Q: What surface of the target does this binder cover?

A: It covers a patch of helices and loops on a UPF0158 family protein from Flavobacteriaceae, where acidic side chains lie among aromatic and sulfur-containing ones. The structures and binding outcomes here are all computed predictions, not measurements.

Q: The target sequence is: MKVSKSILNKIAQELDCGNTCYYNTKTDEIISIPYFSDMWDEDDFKEAFEIELKQVKKQKKDLIKLEGLESFESFKIMEQFVGQLPDEALKGELEFVLANKKPFQKFKYLVEESNFRTNWFEFKQNALEKIVE

The starting minibinder, 85 residues long, is: MLEEVEKAGKKLIESMKSMKSVPPTTAEIYADNFSRLVKVKLKKVKKAEKTKSPKEVKKLVKKSVKDLKKAGKMILDRMRNGTNN

Backbone model:
């Protein structure tokens, strides 16, 4: 795939938010649409993102649809991050958390309170970019 | 009446931008998506002020604030918990 680093970065950011991302291979244009869910009134959602929805229909043949990670993929990235941590105490805490219930929530909480918060964000971003590639 | 919708929207957007559980760029994307919903609600209230009775406008404002609070809470929970990501 010959997509530039800056475009990969933008796509990864959108997917991290739970957005569906459409990439136009001919124009390098990115169209992002939030996943429709119970948080949106359907009519309000369609009006708020009317332009993006029309662009996707118009450009459909040139677009590649990119969706966020499945839970097992997200979990694997978390395991990879823990495996390369230099802090043995935090590493042990995170390994325990990942072996228990609600691992995604507990993982984020522990990392958020640690000195490795920014490292996690960068690691996750790089992992997403490789998957998008 | 319009001010209640604006106030609810602004408060929620500020909460989204201050979330430490996600990168600042991610917080901005969530806030931008939500701000579009706020704009749709404001547009509907402005139209209703010109075409509907004060009682109907008041009912629309209450529903709009309720909808914004529901959507905002779900977005904040997603940012905090990171379910599916």

How do they meet?

A: The binder's second helix runs from target C17 to the acidic D44, E47 and E52. Its third helix lies against target M39, and a loop reaches target F121.

Q: What do Y30N and R78K do in the first trial?

A: Predicted binding is about the same. In helix 2, the short asparagine loses tyrosine's hydrogen bond to the target C17 backbone, while the lysine in helix 3 gains one, perhaps compensating. The starting design remains the incumbent, the best so far and the basis of the next trial.

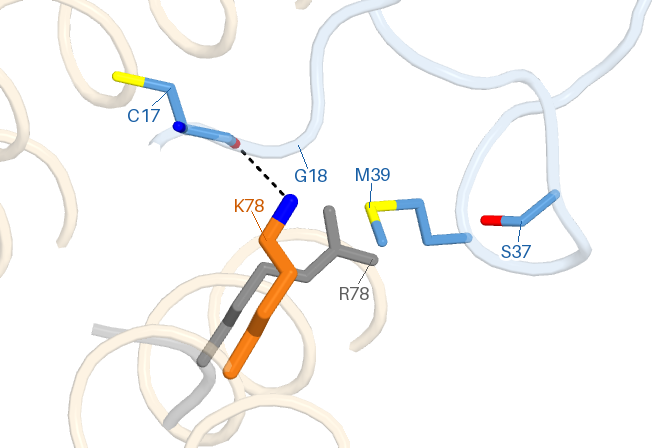
R78K is shown near target C17, G18, S37 and M39, with the old side chain gray, the new orange and target residues blue. Throughout, dashed lines are the polar contacts of just the one model drawn; the description keeps to bonds found in a majority of the models.

Q: What about S21T with K41E?

A: Predicted affinity holds level, so neither is kept. Threonine, like serine, only grazes the target from its loop. Glutamate turns a helix 2 salt bridge with target D44 into a meeting of like charges, suggesting that bridge matters little.

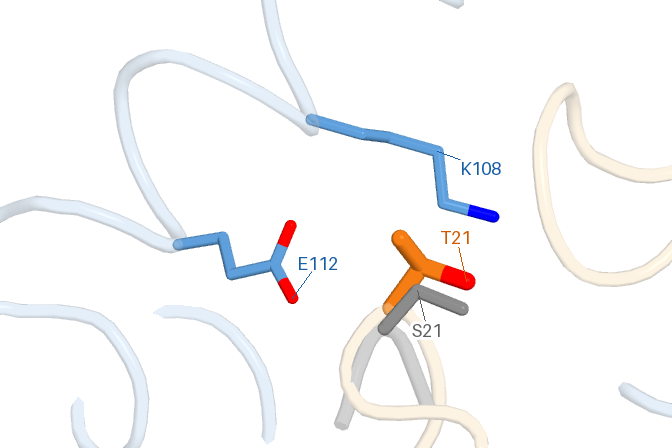
S21T is shown near target K108 and E112.

Q: And P23A with I75K?

A: There is no real change in predicted binding. The loop alanine still rests on target F121, while the helix 3 lysine loses isoleucine's contact with target M39. New hydrogen bonds elsewhere may offset that.

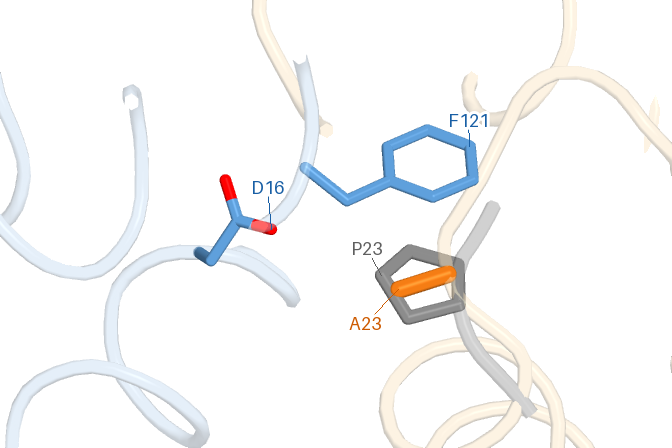
P23A is shown with target D16 and F121.

Q: How do N81F and N85Y fare?

A: They leave predicted affinity about where it was. Phenylalanine in helix 3 still touches target Q105, without asparagine's hydrogen bond. At the binder's C-terminus, neither asparagine nor tyrosine finds a lasting partner.

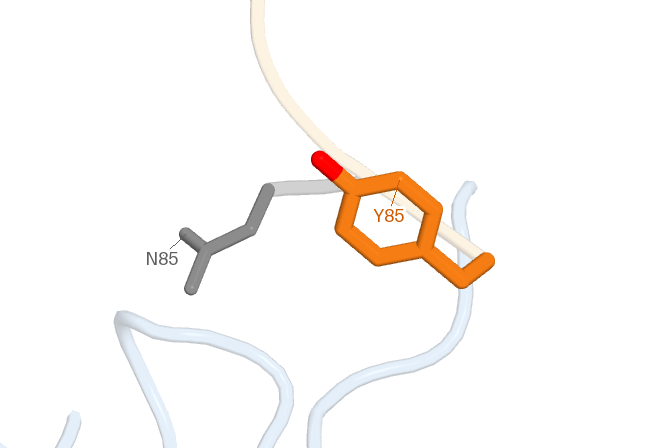
N85Y is shown with the old binder overlaid on the new pose and no target residue nearby.

Q: What follows from I75M and R78M?

A: Predicted binding matches the incumbent's. In helix 3, binder residue 75 now reaches target W40 as well as M39, and residue 78 settles against that same methionine. The added nonpolar contact brings no evident benefit.

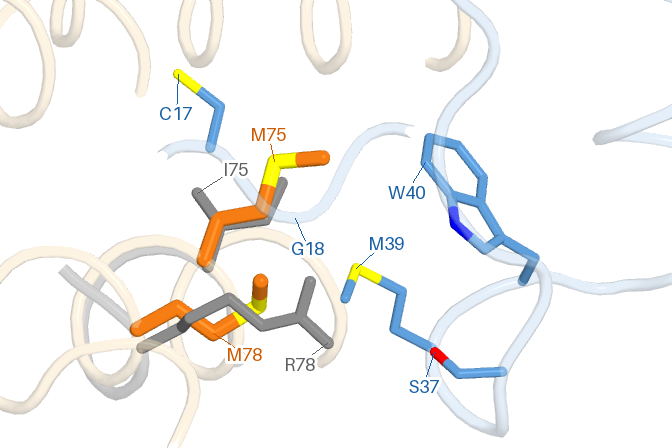
I75M and R78M are shown around target C17, M39 and W40.

Q: And V22Q with N85R?

A: Predicted affinity is steady. The loop glutamine, like valine, only skims the target. The terminal arginine gains a hydrogen bond to target T20 and leans on target Y35; the contacts don't explain why this fails to help.

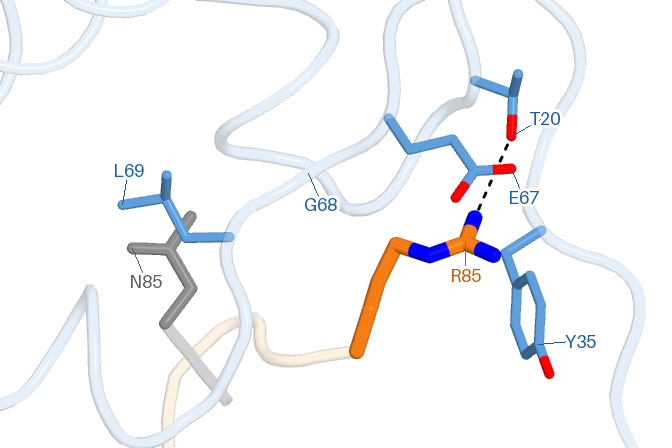
N85R is shown near target T20 and Y35, with the old binder overlaid on the new pose.

Q: What happens with R36H and L37Q?

A: Predicted binding is weaker. In helix 2, histidine keeps arginine's contact with target F49 but loses its hold on target A48 and its salt bridge to target E52. Glutamine keeps leucine's contact with target W40 but not D44. Losing either the charge or the nonpolar leucine could be responsible.

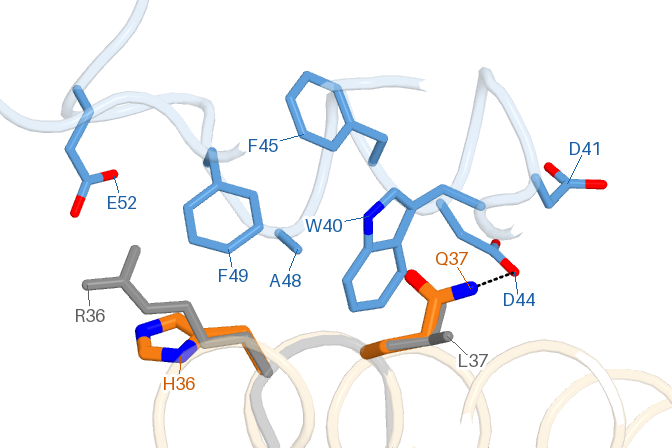
R36H and L37Q are shown among target W40, D44, A48, F49 and E52.

Q: And R36K with K58R?

A: Predicted affinity hardly moves. Lysine also lets go of target A48, yet preserves the bridge to target E52, hinting that positive charge is what counts here. Binder residue 58, in helix 3, stays off the interface.

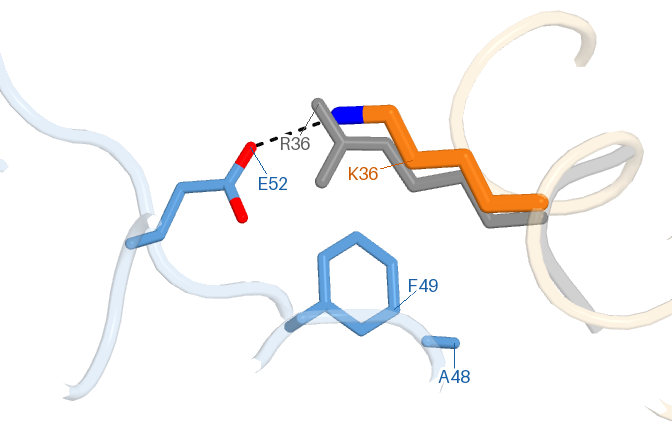
R36K is shown with target A48, F49 and E52.

Q: What do K44Q and K70R bring?

A: Predicted binding is similar, leaving the starting design as the incumbent. In helix 2, a hydrogen bond replaces the salt bridge to target D44. In helix 3, arginine bonds to the backbone of target D38, a residue lysine only brushed.

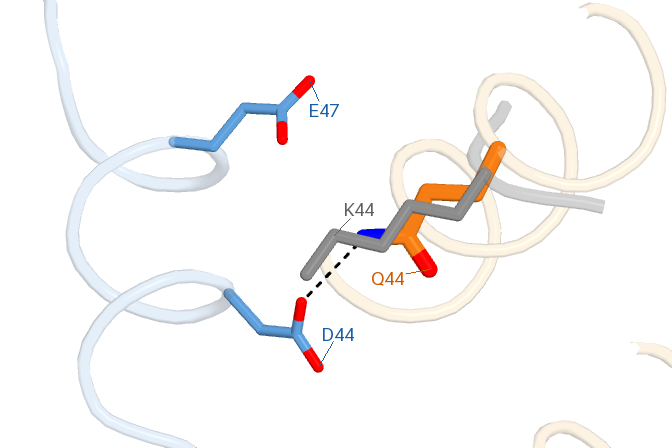
K44Q is shown beside target D44 and E47.

Q: How about T83I with N84H?

A: Predicted affinity rises, and both mutations enter the incumbent. These tail positions were scarcely engaged before. Now isoleucine lies against target G18, while histidine hydrogen-bonds to target S71, S74 and the L69 backbone and meets target F104. A polar ring plausibly suits serines beside an aromatic residue, though either mutation could drive the gain.

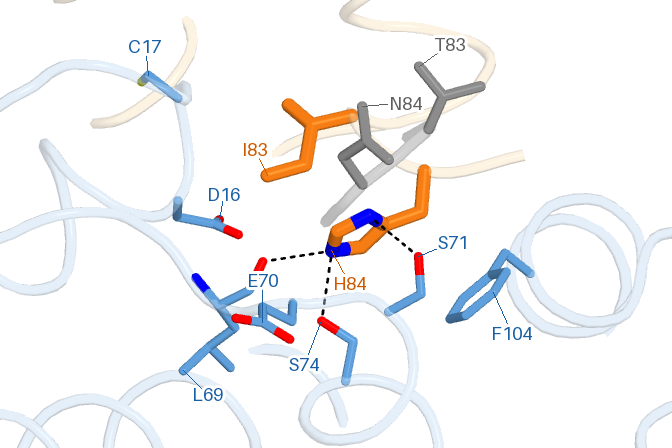
T83I and N84H are shown with target C17, L69, S71, S74 and F104.

Q: What comes of P23F and R36I?

A: The pair gives weaker predicted binding and is dropped. Phenylalanine touches target F121 as proline did. Isoleucine retains contact with target A48 and F49 but cannot pair with E52, which again suggests that this site favors a positive charge.

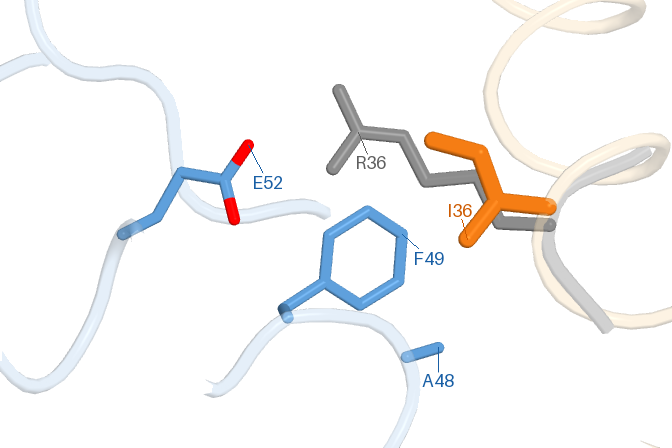
R36I is shown with target A48, F49 and E52.

Q: And K70R with M74A?

A: Predicted affinity is essentially unchanged. In helix 3, arginine only brushes target D38 and M39 this time. Alanine loses methionine's contact with target D38 but still meets M39, so bulk seems unnecessary there.

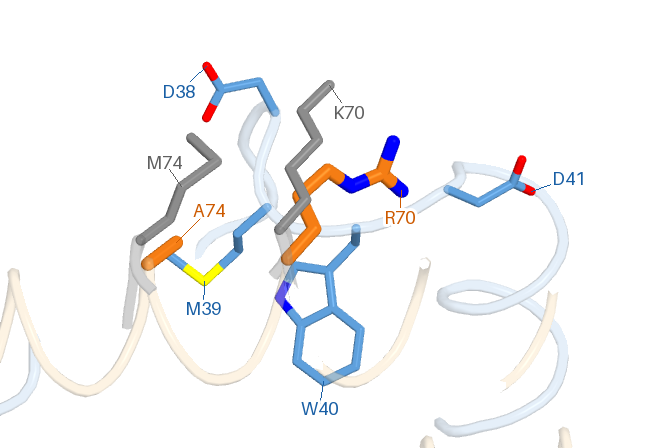
K70R and M74A are shown near target D38, M39, W40 and D41.

Q: What do T26Q and N85S do?

A: Predicted binding is stronger, and both are carried forward. Threonine in helix 2 touched only target C17; the longer glutamine also reaches target Q13 and D16, hydrogen-bonding to them. The terminal serine remains peripheral, like the asparagine before it. Glutamine looks the likelier cause, but this trial does not isolate it.

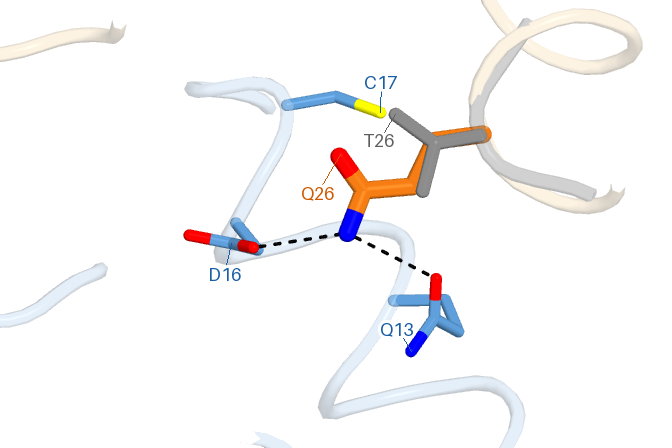
T26Q is shown with target Q13, D16 and C17.

Q: And M19N with M74A?

A: Little changes in predicted affinity, so the incumbent stays. Binder loop residue 19 has no stable target contact in either form, and alanine again preserves the contact with target M39.

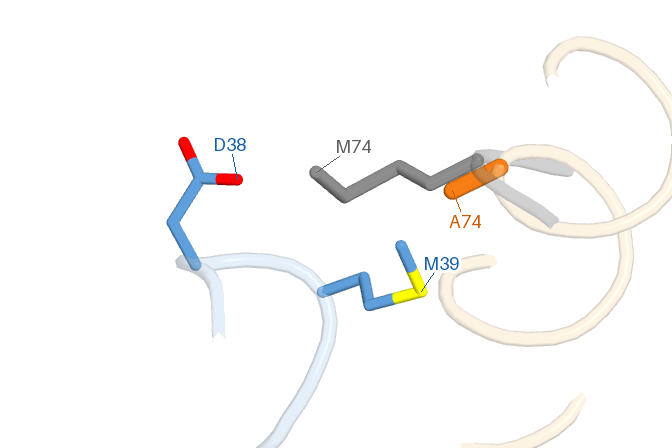
M74A is shown beside target D38 and M39.

Q: How do K41D and M74W compare with the incumbent?

A: They come out about even in predicted binding. Aspartate swaps the salt bridge with target D44 for a like charge, while tryptophan spreads beyond target M39 onto Y35, S37 and W40. The effects may cancel, or both may be small, as earlier trials at these positions suggest.

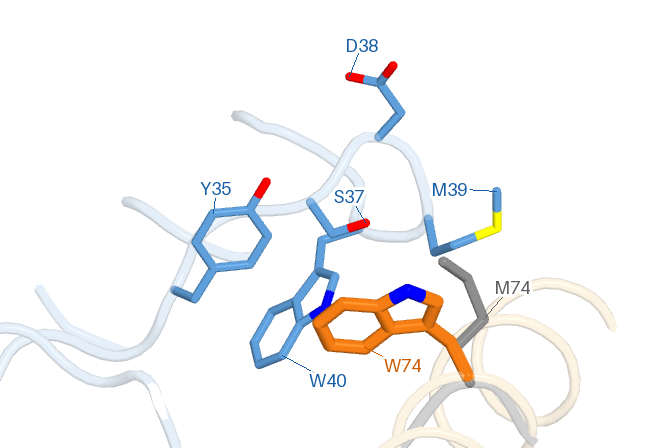
M74W is shown among target Y35, S37, M39 and W40.

Q: What about K20R with I29L?

A: Predicted affinity stays level. The loop arginine keeps a backbone hydrogen bond to target R117 and adds contact with it, but brings positive charges together. In helix 2, leucine covers target Q13, E14 and C17 just as isoleucine did.

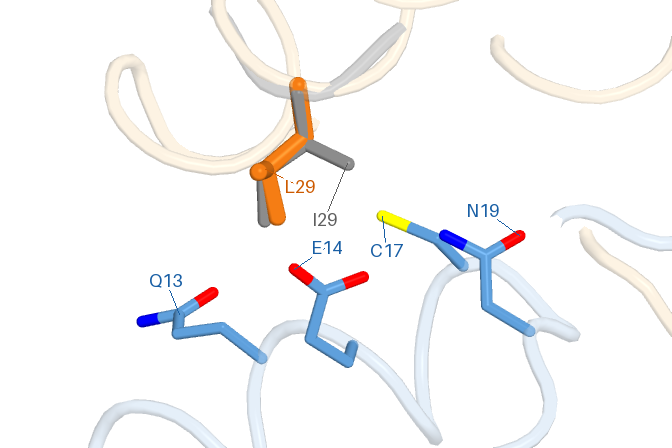
I29L is shown with target Q13, E14, C17 and N19.

Q: And the reversions Q26T and H84N?

A: Predicted affinity falls, so the incumbent stands. Threonine retreats to target C17, giving up Q13 and D16. Asparagine keeps contact with target S74 and F104 and bonds to the target L69 backbone, but loses the contact with target E70 and the hydrogen bond to target S71. At least one of the replaced residues appears to matter.

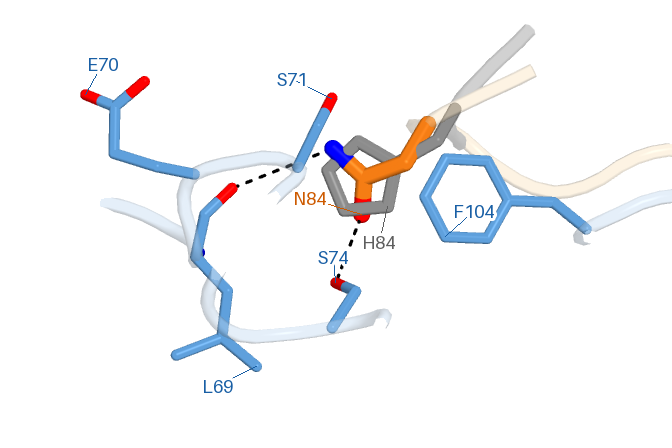
H84N is shown with target L69, E70, S71, S74 and F104.

Q: What results from T25P and R36K?

A: Predicted binding becomes stronger, making this the incumbent. Proline touches target Q13 as threonine did; lysine keeps target F49 and the E52 bridge but leaves A48. These contacts don't explain the gain. Since R36K made no difference alongside K58R, proline may be helping by stiffening the start of helix 2, though that is only an inference.

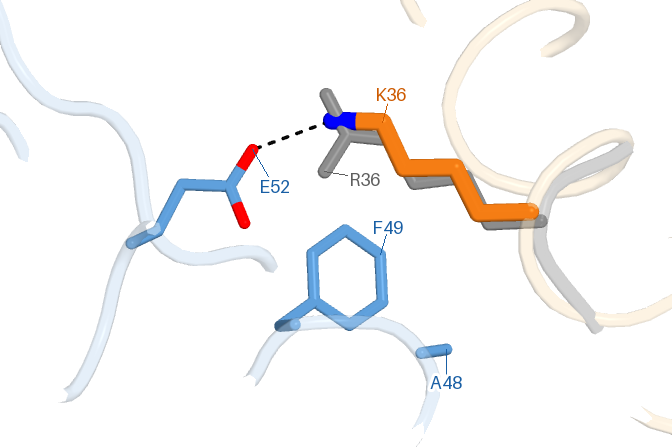
R36K is shown beside target A48, F49 and E52.

Q: Which design is best overall?

A: This incumbent, carrying T25P, T26Q, R36K, T83I, N84H and N85S. Its predicted binding is far stronger than the starting design's, and its interface is modelled with confidence. Its sequence is: MLEEVEKAGKKLIESMKSMKSVPPPQAEIYADNFSKLVKVKLKKVKKAEKTKSPKEVKKLVKKSVKDLKKAGKMILDRMRNGIHS

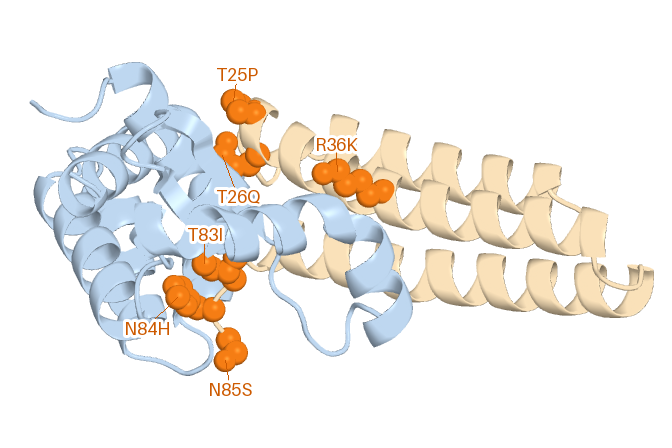
The final complex is shown with the target pale blue, the binder pale orange and the mutated side chains as orange spheres.

Q: What does this target want from a binder?

A: The predictions favor a helix laid across target C17, with glutamine at binder position 26 reaching target D16, an aliphatic residue at 29 and possibly proline at 25. Further along, they favor lysine or arginine at binder position 36, over target F49 and paired with E52, while binder L37 rests on target W40. In the tail, they favor binder I83 against target C17 and G18, together with H84, whose polar ring meets target S71, S74 and F104. Because the mutations came in pairs, these individual roles are inferred.

Extra nonpolar bulk around target M39 brings no predicted gain, and individual salt bridges to target D44 seem dispensable. What the predictions disfavor is removing the positive charge facing target E52, or shortening binder residues 26 and 84 together.